# Side-chain replacements in an antibody against ribosomal protein eS6

The target is small ribosomal subunit protein eS6 from Halococcus.

Target sequence: MADFTVVVADPEDGAAYQNAVEGQDANRFIGRSIGEEVDGDAVGLDGYTLELTGGSDTAGRPMREDIAGPALNAVLLSGGTGFKPTRDGERKRVTVRGREVGDETQQINATITARGDRSIDELLDADDADEDDE

Starting antibody Fv, numbered sequentially along each chain: VH: EVQLVESGPSLVKPSQTLSLTCSVTGDSRRKYMWNWIRKFPGNKLEFMGYILSSGKTFYKPSLKSRISITRDTSKNQYFLQLNSVTAEDTATYYCARTEFGRGRYLGFIEYWGQGTSVTVSS VL: DIQMTQTTSSLSASLGDGITISCRASQDIQKLVNWYQQKPDGTVKLLIYYTSNLYSGVPSRFSGSGSGTDYSLTISNLEQEDIATYFCQQLYLALYTFGGGTKLEIK

Predicted complex (target, then binder):
């Protein structure tokens, strides 16, 4: 069963939130790729829309939006995610994760692209269970 | 009031296993991410790994062959085991909490323990 | 790995001054930067999350800014209690990394 974290950035409020998702909520992300949208209720943001902006796998490898599928690929990079050149024109073959969320995903980065009717504080307070005993 | 206290040996010999305990008091009913972080003698911080309330772990790749993070939820304790230590593992070790699962999603490490100093030396 | 570089390892300033501490990431981290304060006694506290948000209870003389690879922490109207080492931290990748720290001293 998929189990990973989702970091949600809110560009309007300048805030970020981190969520552990599992089960059916995690399944809403499986098969989605960087650049695609997911319903915010998967992370408790009912009525919001999220766009996937990045991620990393269980070995810490970054996901790259220009590489299709969920698998590892060895690619020649000139820069960007996964490689910082040390001199002008340097390229390196680097193993990176494709753009699709799968079973090897450890963290997904997303940003809010459409807001719902309720504020994030209201939604998070409504989900607050700090008095619950498990 | 949440309190995190690290405990364990202050001196470990090279090639042995370092074992530390994080004991949590004050609030343990919520789901959290439990992080282990260490500070080297140059004041440099290194994230080592975490364990989620589900039991899922993530480890720094360079440590993955030597590290284990586990928990005993009945005792509110979290454990770090680092095998085959060398002098380079001399550091102050912190356990630290990131809040999850209560409707507050904080993209940061909220509470840090006071740290426990570990020296690896013959 | 994303490297977080704080090129200034120590600063000296007077009470009442303003200072800025810089942090550079080895790649674009989409503003996913936090700032922590470590007091001389070893205590670590969160100051700023997601580039510019003040954590609860942090004085408004602290502020953060930045984008892309370049981020900064500004402390205005320095007070004695601000003597500490300041660390940036990225959460863009699951492998969190910290800057090397900037030690602030009040002369």
């Amino acid at each position: 069963m998929a189990d990973f974290t989702v970091v949600v950035a809110d560009p309007e409020d300048g805030a970020a939130y981190q969520n552990a998702v599992e089960g059916q909520d995690a399944n809403r992300f499986i098969g989605r790729s960087i650049g695609e949208e997911v319903d915010g209720d998967a992370v408790g943001l009912d009525g919001y829309t999220l766009e996937l902006t990045g991620g990393s796998d269980t070995a810490g490898r970054p996901m790259r939006e220009d590489i299709a599928g969920p698998a590892l690929n060895a690619v020649l990079l000139s820069g960007g995610t996964g490689f910082k050149p040390t001199r002008d024109g340097e390229r390196k073959r680097v193993t990176v994760r494709g753009r699709e969320v799968g079973d090897e995903t450890q963290q997904i980065n997303a940003t809010i692209t459409a807001r719902g009717d309720r504020s994030i504080d209201e939604l998070l307070d409504a989900d607050d269970a700090d008095e619950d005993d498990e | 009031e949440v309190q995190l206290v690290e405990s364990g040996p202050s001196l470990v010999k090279p090639s042995q296993t370092l074992s530390l305990t994080c004991s949590v008091t004050g609030d343990s009913r919520r789901k959290y991410m439990w992080n282990w972080i260490r500070k080297f003698p140059g004041n440099k911080l290194e994230f080592m790994g975490y364990i989620l309330s589900s039991g899922k772990t993530f480890y720094k790749p360079s440590l993955k062959s030597r590290i284990s993070i586990t928990r005993d939820t009945s005792k509110n304790q979290y454990f770090l085991q680092l095998n085959s230590v060398t002098a380079e593992d001399t550091a102050t070790y912190y356990c630290a909490r990131t809040e999850f699962g209560r409707g507050r999603y904080l993209g940061f490490i909220e509470y840090w323990g006071q740290g426990t100093s570990v020296t690896v030396s013959s | 790995d994303i490297q977080m570089t704080q090129t200034t390892s120590s600063l000296s300033a007077s009470l009442g001054d303003g200072i800025t501490i810089s942090c550079r990431a080895s790649q674009d981290i989409q503003k996913l930067v936090n700032w922590y304060q470590q007091k001389p006694d070893g205590t670590v506290k969160l100051l700023i999350y997601y580039t510019s948000n003040l954590y609860s209870g942090v004085p408004s003389r602290f502020s953060g800014s930045g984008s892309g690879t370049d981020y900064s922490l500004t402390i205005s109207n320095l007070e004695q209690e601000d003597i500490a080492t300041y660390f940036c931290q990225q959460l863009y990748l699951a492998l969190y990394t910290f800057g090397g720290g900037t030690k602030l001293e009040i002369k």

All structures and effects described here are computed predictions, not experimental measurements.

## Design 1: VL Tyr92Phe

VL Tyr92, in CDR-L3, lies against target Asn109 and hydrogen-bonds through its backbone to Gln107 and Asn109. With Tyr92Phe, the binder is predicted to bind more avidly than the starting antibody, and this becomes the best design so far.

The backbone bonds survive, although the side-chain contact with Asn109 fades. VL Ser26 now meets target Lys84, and VL Gln27 bonds to the backbone of target Gly82. The hydroxyl appears dispensable, and its removal may let the neighbouring loop settle closer.

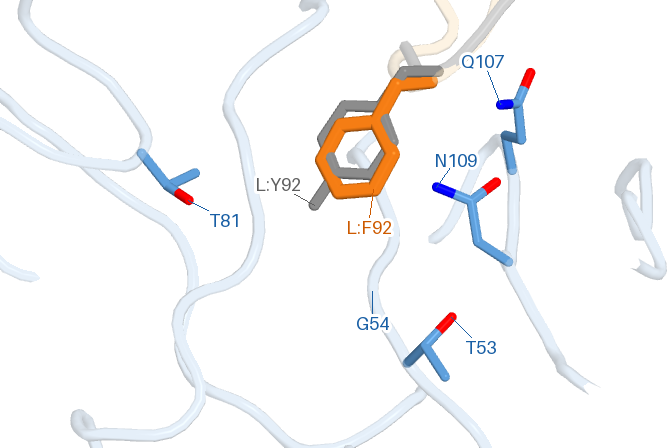
VL Tyr92Phe near target Gln107 and Asn109, with the old side chain gray, the new one orange and target residues blue. Each close-up shows one of several predicted models, with close polar atoms joined by dashes; the discussion ignores those that don't recur across predictions.

## Design 2: VH Tyr105Gly

VH Tyr105, in CDR-H3, has no lasting target contact in the best design so far. Tyr105Gly is predicted to make the antibody a far better binder and is carried forward.

Glycine makes no steady contact either, but its neighbours do: the VH Gly107 backbone bonds to target Gln18, and VH Phe108 rests on Ala16. VL Asn53 gains contact with target Ala15, while VL Leu32 loses its packing against Val7. Exchanging a bulky ring for a flexible residue probably lets CDR-H3 fit along the target strand.

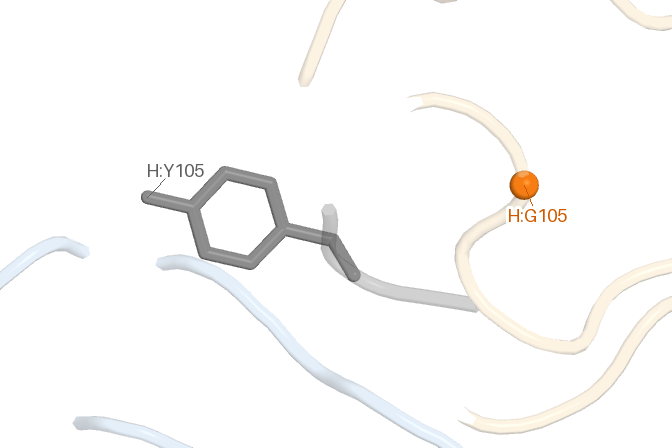
VH Tyr105Gly, with the old binder overlaid on the new pose and no target residue near enough to show.

## Design 3: VH Leu52Val, VH Phe100Tyr and VL Leu32Val

VH Leu52 contacts target Thr5, VH Phe100 covers Gln18, Asn19 and Ala20, and VL Leu32 grazes Val7 and Asn109. Predicted recognition by this variant is far poorer than by the best design so far, and the replacements are dropped.

No reliable binding arrangement emerges. Shorter aliphatic side chains could leave gaps, and the added hydroxyl could crowd the target, but these effects cannot be separated.

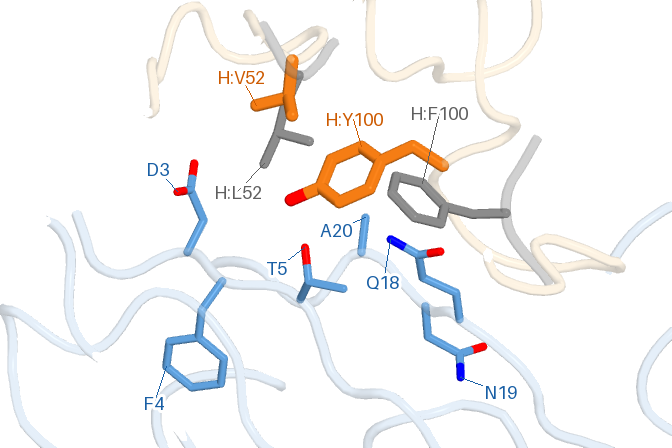
VH Phe100Tyr and Leu52Val beside target Thr5, Gln18, Asn19 and Ala20.

## Design 4: VH Phe58Asp, VL Asn53Asp and VL Tyr96Lys

VH Phe58 sits against target Thr58, Gly60 and Gln106. VL Asn53 bonds to the target Gly14 backbone and touches Ala15, while VL Tyr96 brushes Gln18 and Gln107. With these replacements, the modelled hold on the target loosens greatly, and none is kept.

The complex cannot be placed with confidence. Three charges enter sites that had neutral partners, and burying them may be costly, although no single one can be blamed.

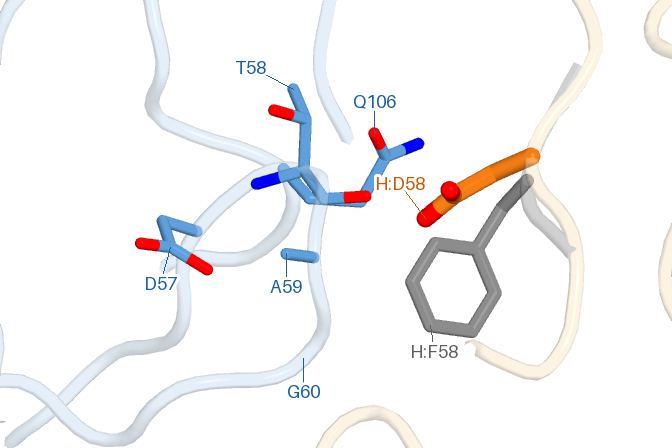
VH Phe58Asp, overlaid on the earlier pose, near target Thr58, Gly60 and Gln106.

## Design 5: VL Gln30Ala

VL Gln30, in CDR-L1, only skims target Thr53. The Gln30Ala variant is expected to bind less strongly than the best design so far and is set aside.

Alanine has no steady partner. VH Leu52 loses target Thr5, although VL Leu32 regains Val7. A longer polar side chain may help seat this edge of the interface despite its light contact.

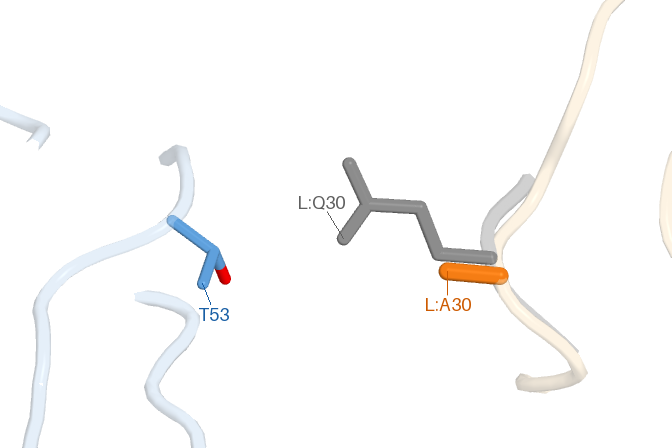
VL Gln30Ala beside target Thr53.

## Design 6: VH Arg102Leu

VH Arg102, in CDR-H3, forms a salt bridge with target Asp128. The predicted grip of the Arg102Leu variant loosens sharply, so arginine stays.

Leucine instead lies against target Gly44 and Asp127. VH Tyr50 gains packing with target Gln106, but the bonds from VH Leu106 to target Gln18 and from VL Gln27 to target Gly82 disappear, as does the contact of VL Leu93 with target Ser56. A hydrocarbon cannot pair with a carboxylate, and losing that pairing probably shifts the wider interface.

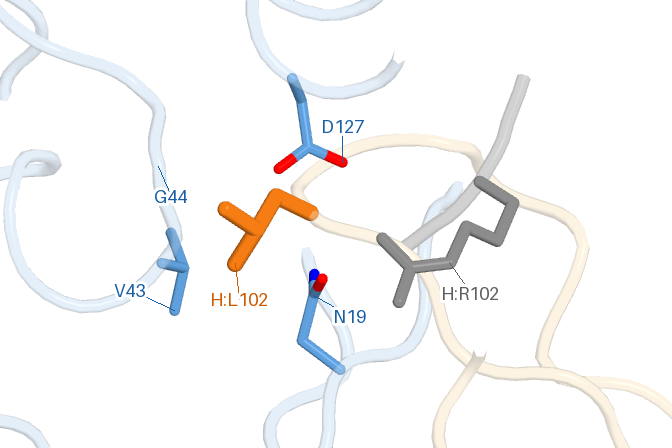
VH Arg102Leu near target Gly44 and Asp127, with the old binder overlaid on the new pose.

## Design 7: VH Gly107Pro

VH Gly107 hydrogen-bonds through its backbone to target Gln18. With Gly107Pro, the binder should, by prediction, bind less avidly than the best design so far, which is retained.

Proline contacts target Ala16 and Tyr17 but loses the Gln18 bond, and nearby loop residues form new backbone bonds to Gln18 and Asn19. VH Leu52, VH Phe108 and VL Asn53 lose their packing against target Thr5, Ala16 and Ala15, respectively. The rigid ring seems to force a less favourable fit.

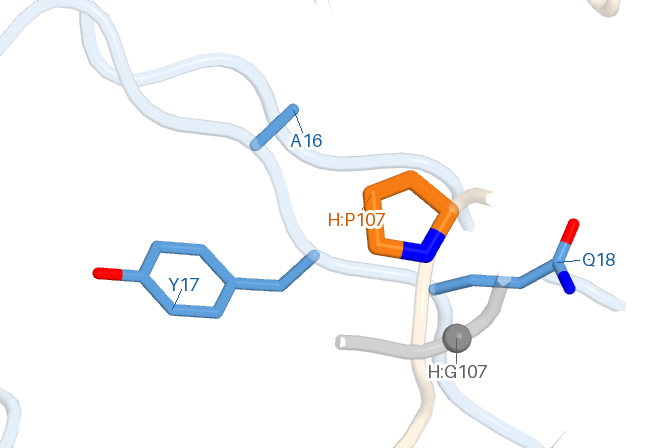
VH Gly107Pro beside target Ala16, Tyr17 and Gln18, with the old binder overlaid on the new pose.

## Design 8: VH Gly107Ala

This replacement adds just a methyl group to the same glycine, the partner of target Gln18. Relative to the best design so far, Gly107Ala gives a poorer predicted binder and is dropped.

Alanine touches target Ala16 and bonds to its backbone, while VH Gly105 takes over from VH Leu106 in pairing with Gln18. Despite some added VL contacts, VH Phe108 again loses target Ala16 and VL Asn53 loses Ala15. Taken with proline, this suggests that even a small side chain here displaces useful neighbours.

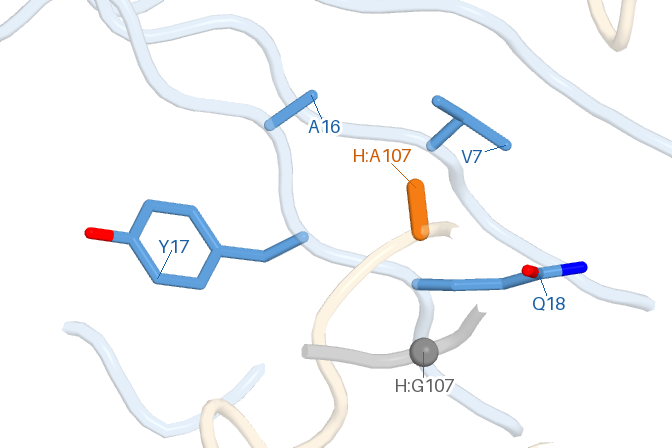
VH Gly107Ala near target Val7, Ala16, Tyr17 and Gln18.

## Design 9: VL Tyr50Asn

VL Tyr50, in CDR-L2, spreads over target Ala9, Gly14, Ala15 and Ala16. In the Tyr50Asn variant, computed recognition is far poorer than in the best design so far, and tyrosine is kept.

Asparagine bonds to the backbone of target Gly14 and Ala15 but no longer reaches Ala9. VH Leu106 and Gly107 lose their bonds to target Gln18, and VH Phe108 leaves Ala16. New contacts, including a salt bridge from VH Arg102 to target Asp25, do not compensate. This patch of small residues probably needs a broad ring to cover it.

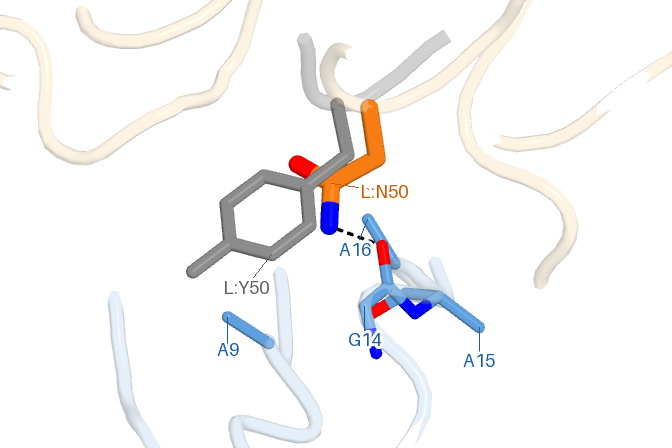
VL Tyr50Asn against target Ala9, Gly14, Ala15 and Ala16.

## Design 10: VH Arg104Ser, VL Gln30Glu and VL Leu91Phe

VH Arg104 has no steady target partner, and VL Gln30 skims target Thr53. VL Leu91 contacts target Val7 and bonds through its backbone to Gln107. With all three replacements, the predicted hold tightens, making this the best design so far.

Each new residue has the same partners as the old one, so the contacts do not explain the gain. Phenylalanine might fill the space beside Val7 more completely, and glutamate preserves the reach of glutamine, but the credit belongs to the set.

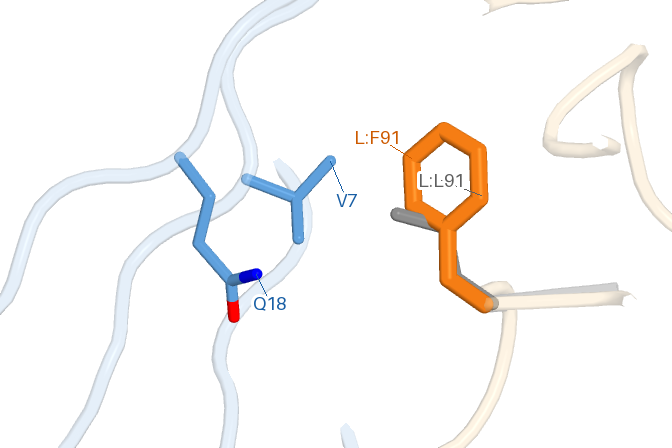
VL Leu91Phe near target Val7 and Gln18.

## Design 11: VH Gly107Arg, VL Tyr49Leu and VL Tyr50Met

VH Gly107 bonds to target Gln18, VL Tyr50 covers Ala9 and Gly14 through Ala16, and the framework residue VL Tyr49 grazes Ala16. This variant is predicted to bind much less strongly than the best design so far and is discarded.

No dependable pose is found. Crowding at VH 107 and loss of the ring at VL 50 would both fit the earlier single replacements, though neither is isolated here.

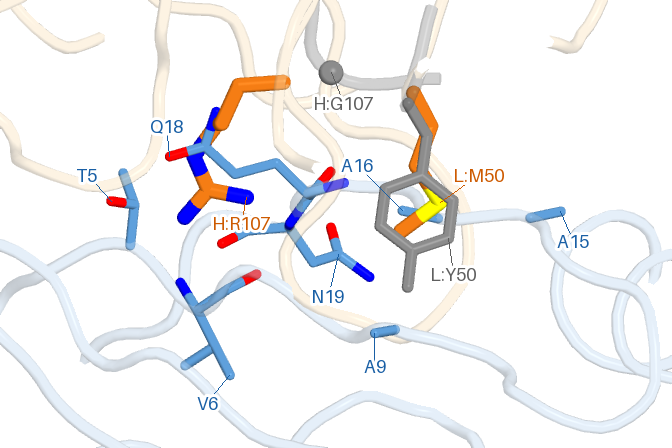
VH Gly107Arg and VL Tyr50Met, overlaid on the earlier pose, near target Ala9, Ala15, Ala16 and Gln18.

## Design 12: VH Gly101Asp, VH Phe108Tyr and VL Asn53Arg

VH Gly101 lightly touches target Asn19 and Leu124, and VH Phe108 rests on Ala16 and Tyr17. VL Asn53 engages target Gly14 and Ala15. The modelled grip of this variant loosens greatly, and the replacements are not kept.

Its placement on the target is uncertain. All three side chains grow, so crowding is plausible, but the cause remains unresolved.

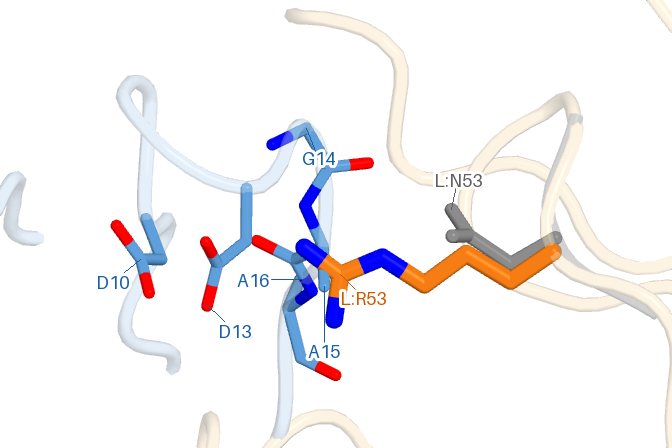
VL Asn53Arg, overlaid on the earlier pose, near target Asp13, Gly14 and Ala15.

## Design 13: VL Leu93Glu

VL Leu93, in CDR-L3, nestles against target Ser56 and Pro62. With Leu93Glu, the antibody is expected to bind far less avidly than the best design so far, so leucine remains.

Glutamate only brushes target Ser56, Pro62 and Gln107, and VL Asn53 loses contact with Ala15. A carboxylate is probably a poor match for the nonpolar proline ring, and it finds no salt bridge to offset the lost packing.

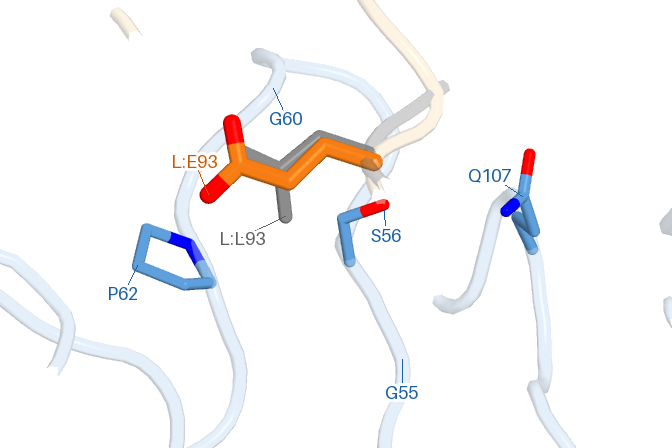
VL Leu93Glu beside target Ser56, Pro62 and Gln107.

## Design 14: VH Arg29Ser, VH Gly101Thr and VH Gly103Ser

All three original residues make only glancing contacts: VH Arg29 with target Glu131, Asp132 and Asp133, VH Gly101 with Asn19 and Leu124, and VH Gly103 with Asp125. The replacements yield a predicted binder roughly equivalent to the best design so far, which stays in place.

VH Ser29 has no steady contact, Thr101 grazes target Asp128, and the Ser103 backbone bonds to Asp128. VH Arg102 gains a salt bridge to target Asp127, while VL Asn53 loses Ala15. Gains and losses may cancel.

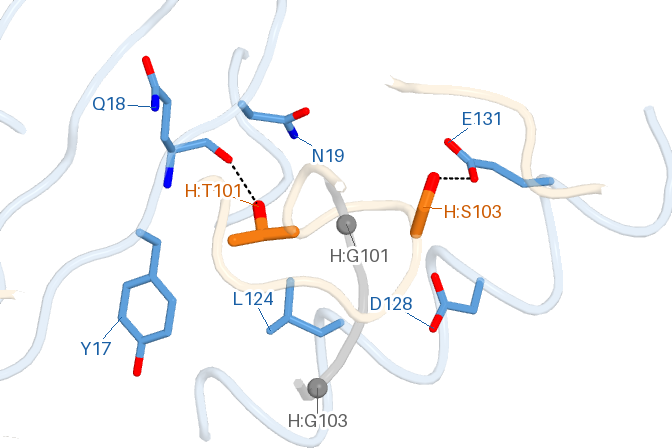
VH Gly103Ser and Gly101Thr near target Asn19, Leu124 and Asp128, with the old binder overlaid on the new pose.

## Design 15: VH Arg30Asp, VL Tyr49Arg and VL Tyr50Phe

VH Arg30, in CDR-H1, forms a salt bridge with target Asp128. VL Tyr49 skims target Ala16, and VL Tyr50 covers the adjoining alanine-rich patch. Predicted recognition is far poorer than in the best design so far, and the set is dropped.

VL Phe50 keeps the contacts of tyrosine, but VH Asp30 and VL Arg49 have no lasting partners. VH Leu106 loses its bond to target Gln18, and VL Asn53 loses Ala15. Charge reversal near the target's acidic tail is a plausible cause, although it is not tested alone.

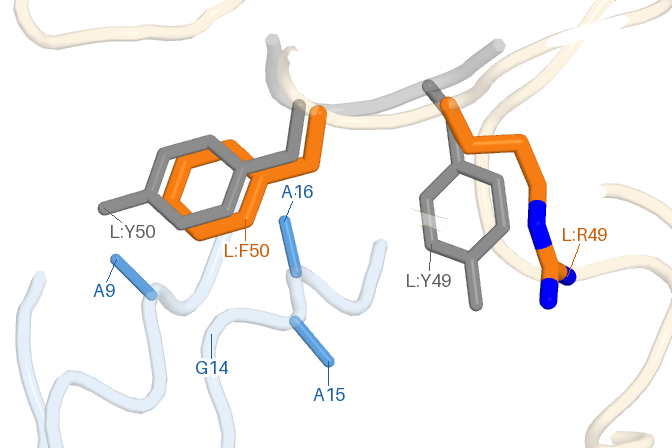
VL Tyr50Phe and Tyr49Arg near target Ala9, Gly14, Ala15 and Ala16.

## What the target asks of a binder

Design 10 is the best overall, with a confidently modelled interface and far stronger predicted binding than the starting antibody. It carries VH Arg104Ser and Tyr105Gly, and VL Gln30Glu, Leu91Phe and Tyr92Phe.

Final sequence: VH: EVQLVESGPSLVKPSQTLSLTCSVTGDSRRKYMWNWIRKFPGNKLEFMGYILSSGKTFYKPSLKSRISITRDTSKNQYFLQLNSVTAEDTATYYCARTEFGRGSGLGFIEYWGQGTSVTVSS VL: DIQMTQTTSSLSASLGDGITISCRASQDIEKLVNWYQQKPDGTVKLLIYYTSNLYSGVPSRFSGSGSGTDYSLTISNLEQEDIATYFCQQFFLALYTFGGGTKLEIK

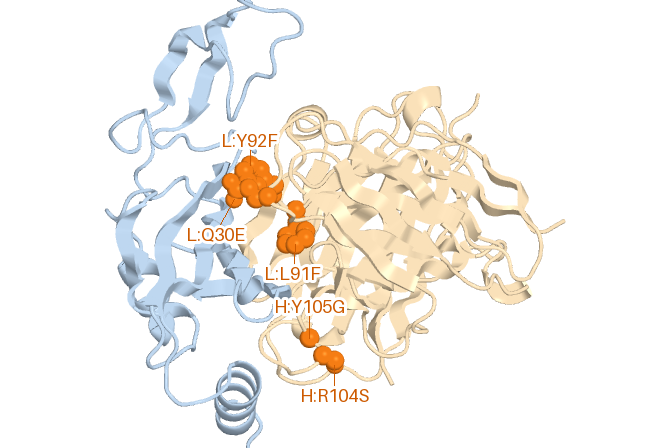
The final complex, with the target pale blue, the binder pale orange and side chains that differ from the start as orange spheres.

The predictions favour a CDR-H3 that lies closely along target Ala16 to Ala20. Glycines at VH 105 and 107 appear to allow this, with the VH 106 and 107 backbone bonding to Gln18 and phenylalanines at VH 100 and 108 on either side.

They also favour an aromatic ring at VL 50 over the target's alanine-rich patch, a nonpolar side chain at VL 93 against Pro62, and a longer polar one at VL 30. The backbones of VL 91, 92 and 94 bond to target Gln107, Asn109 and Ser56. VH Phe58 and VL Asn53 provide further contacts, though neither is varied alone. Near the acidic tail, arginine is favoured at VH 102 and probably at VH 30, which holds the Asp128 salt bridge in the final model.

The predictions argue against adding a side chain at VH 107, trading the VL 50 ring for a small polar group, putting charge on uncharged packing surfaces, or removing those arginines. Extra hydrogen bonds offer no assured benefit when they come at the expense of neighbouring contacts.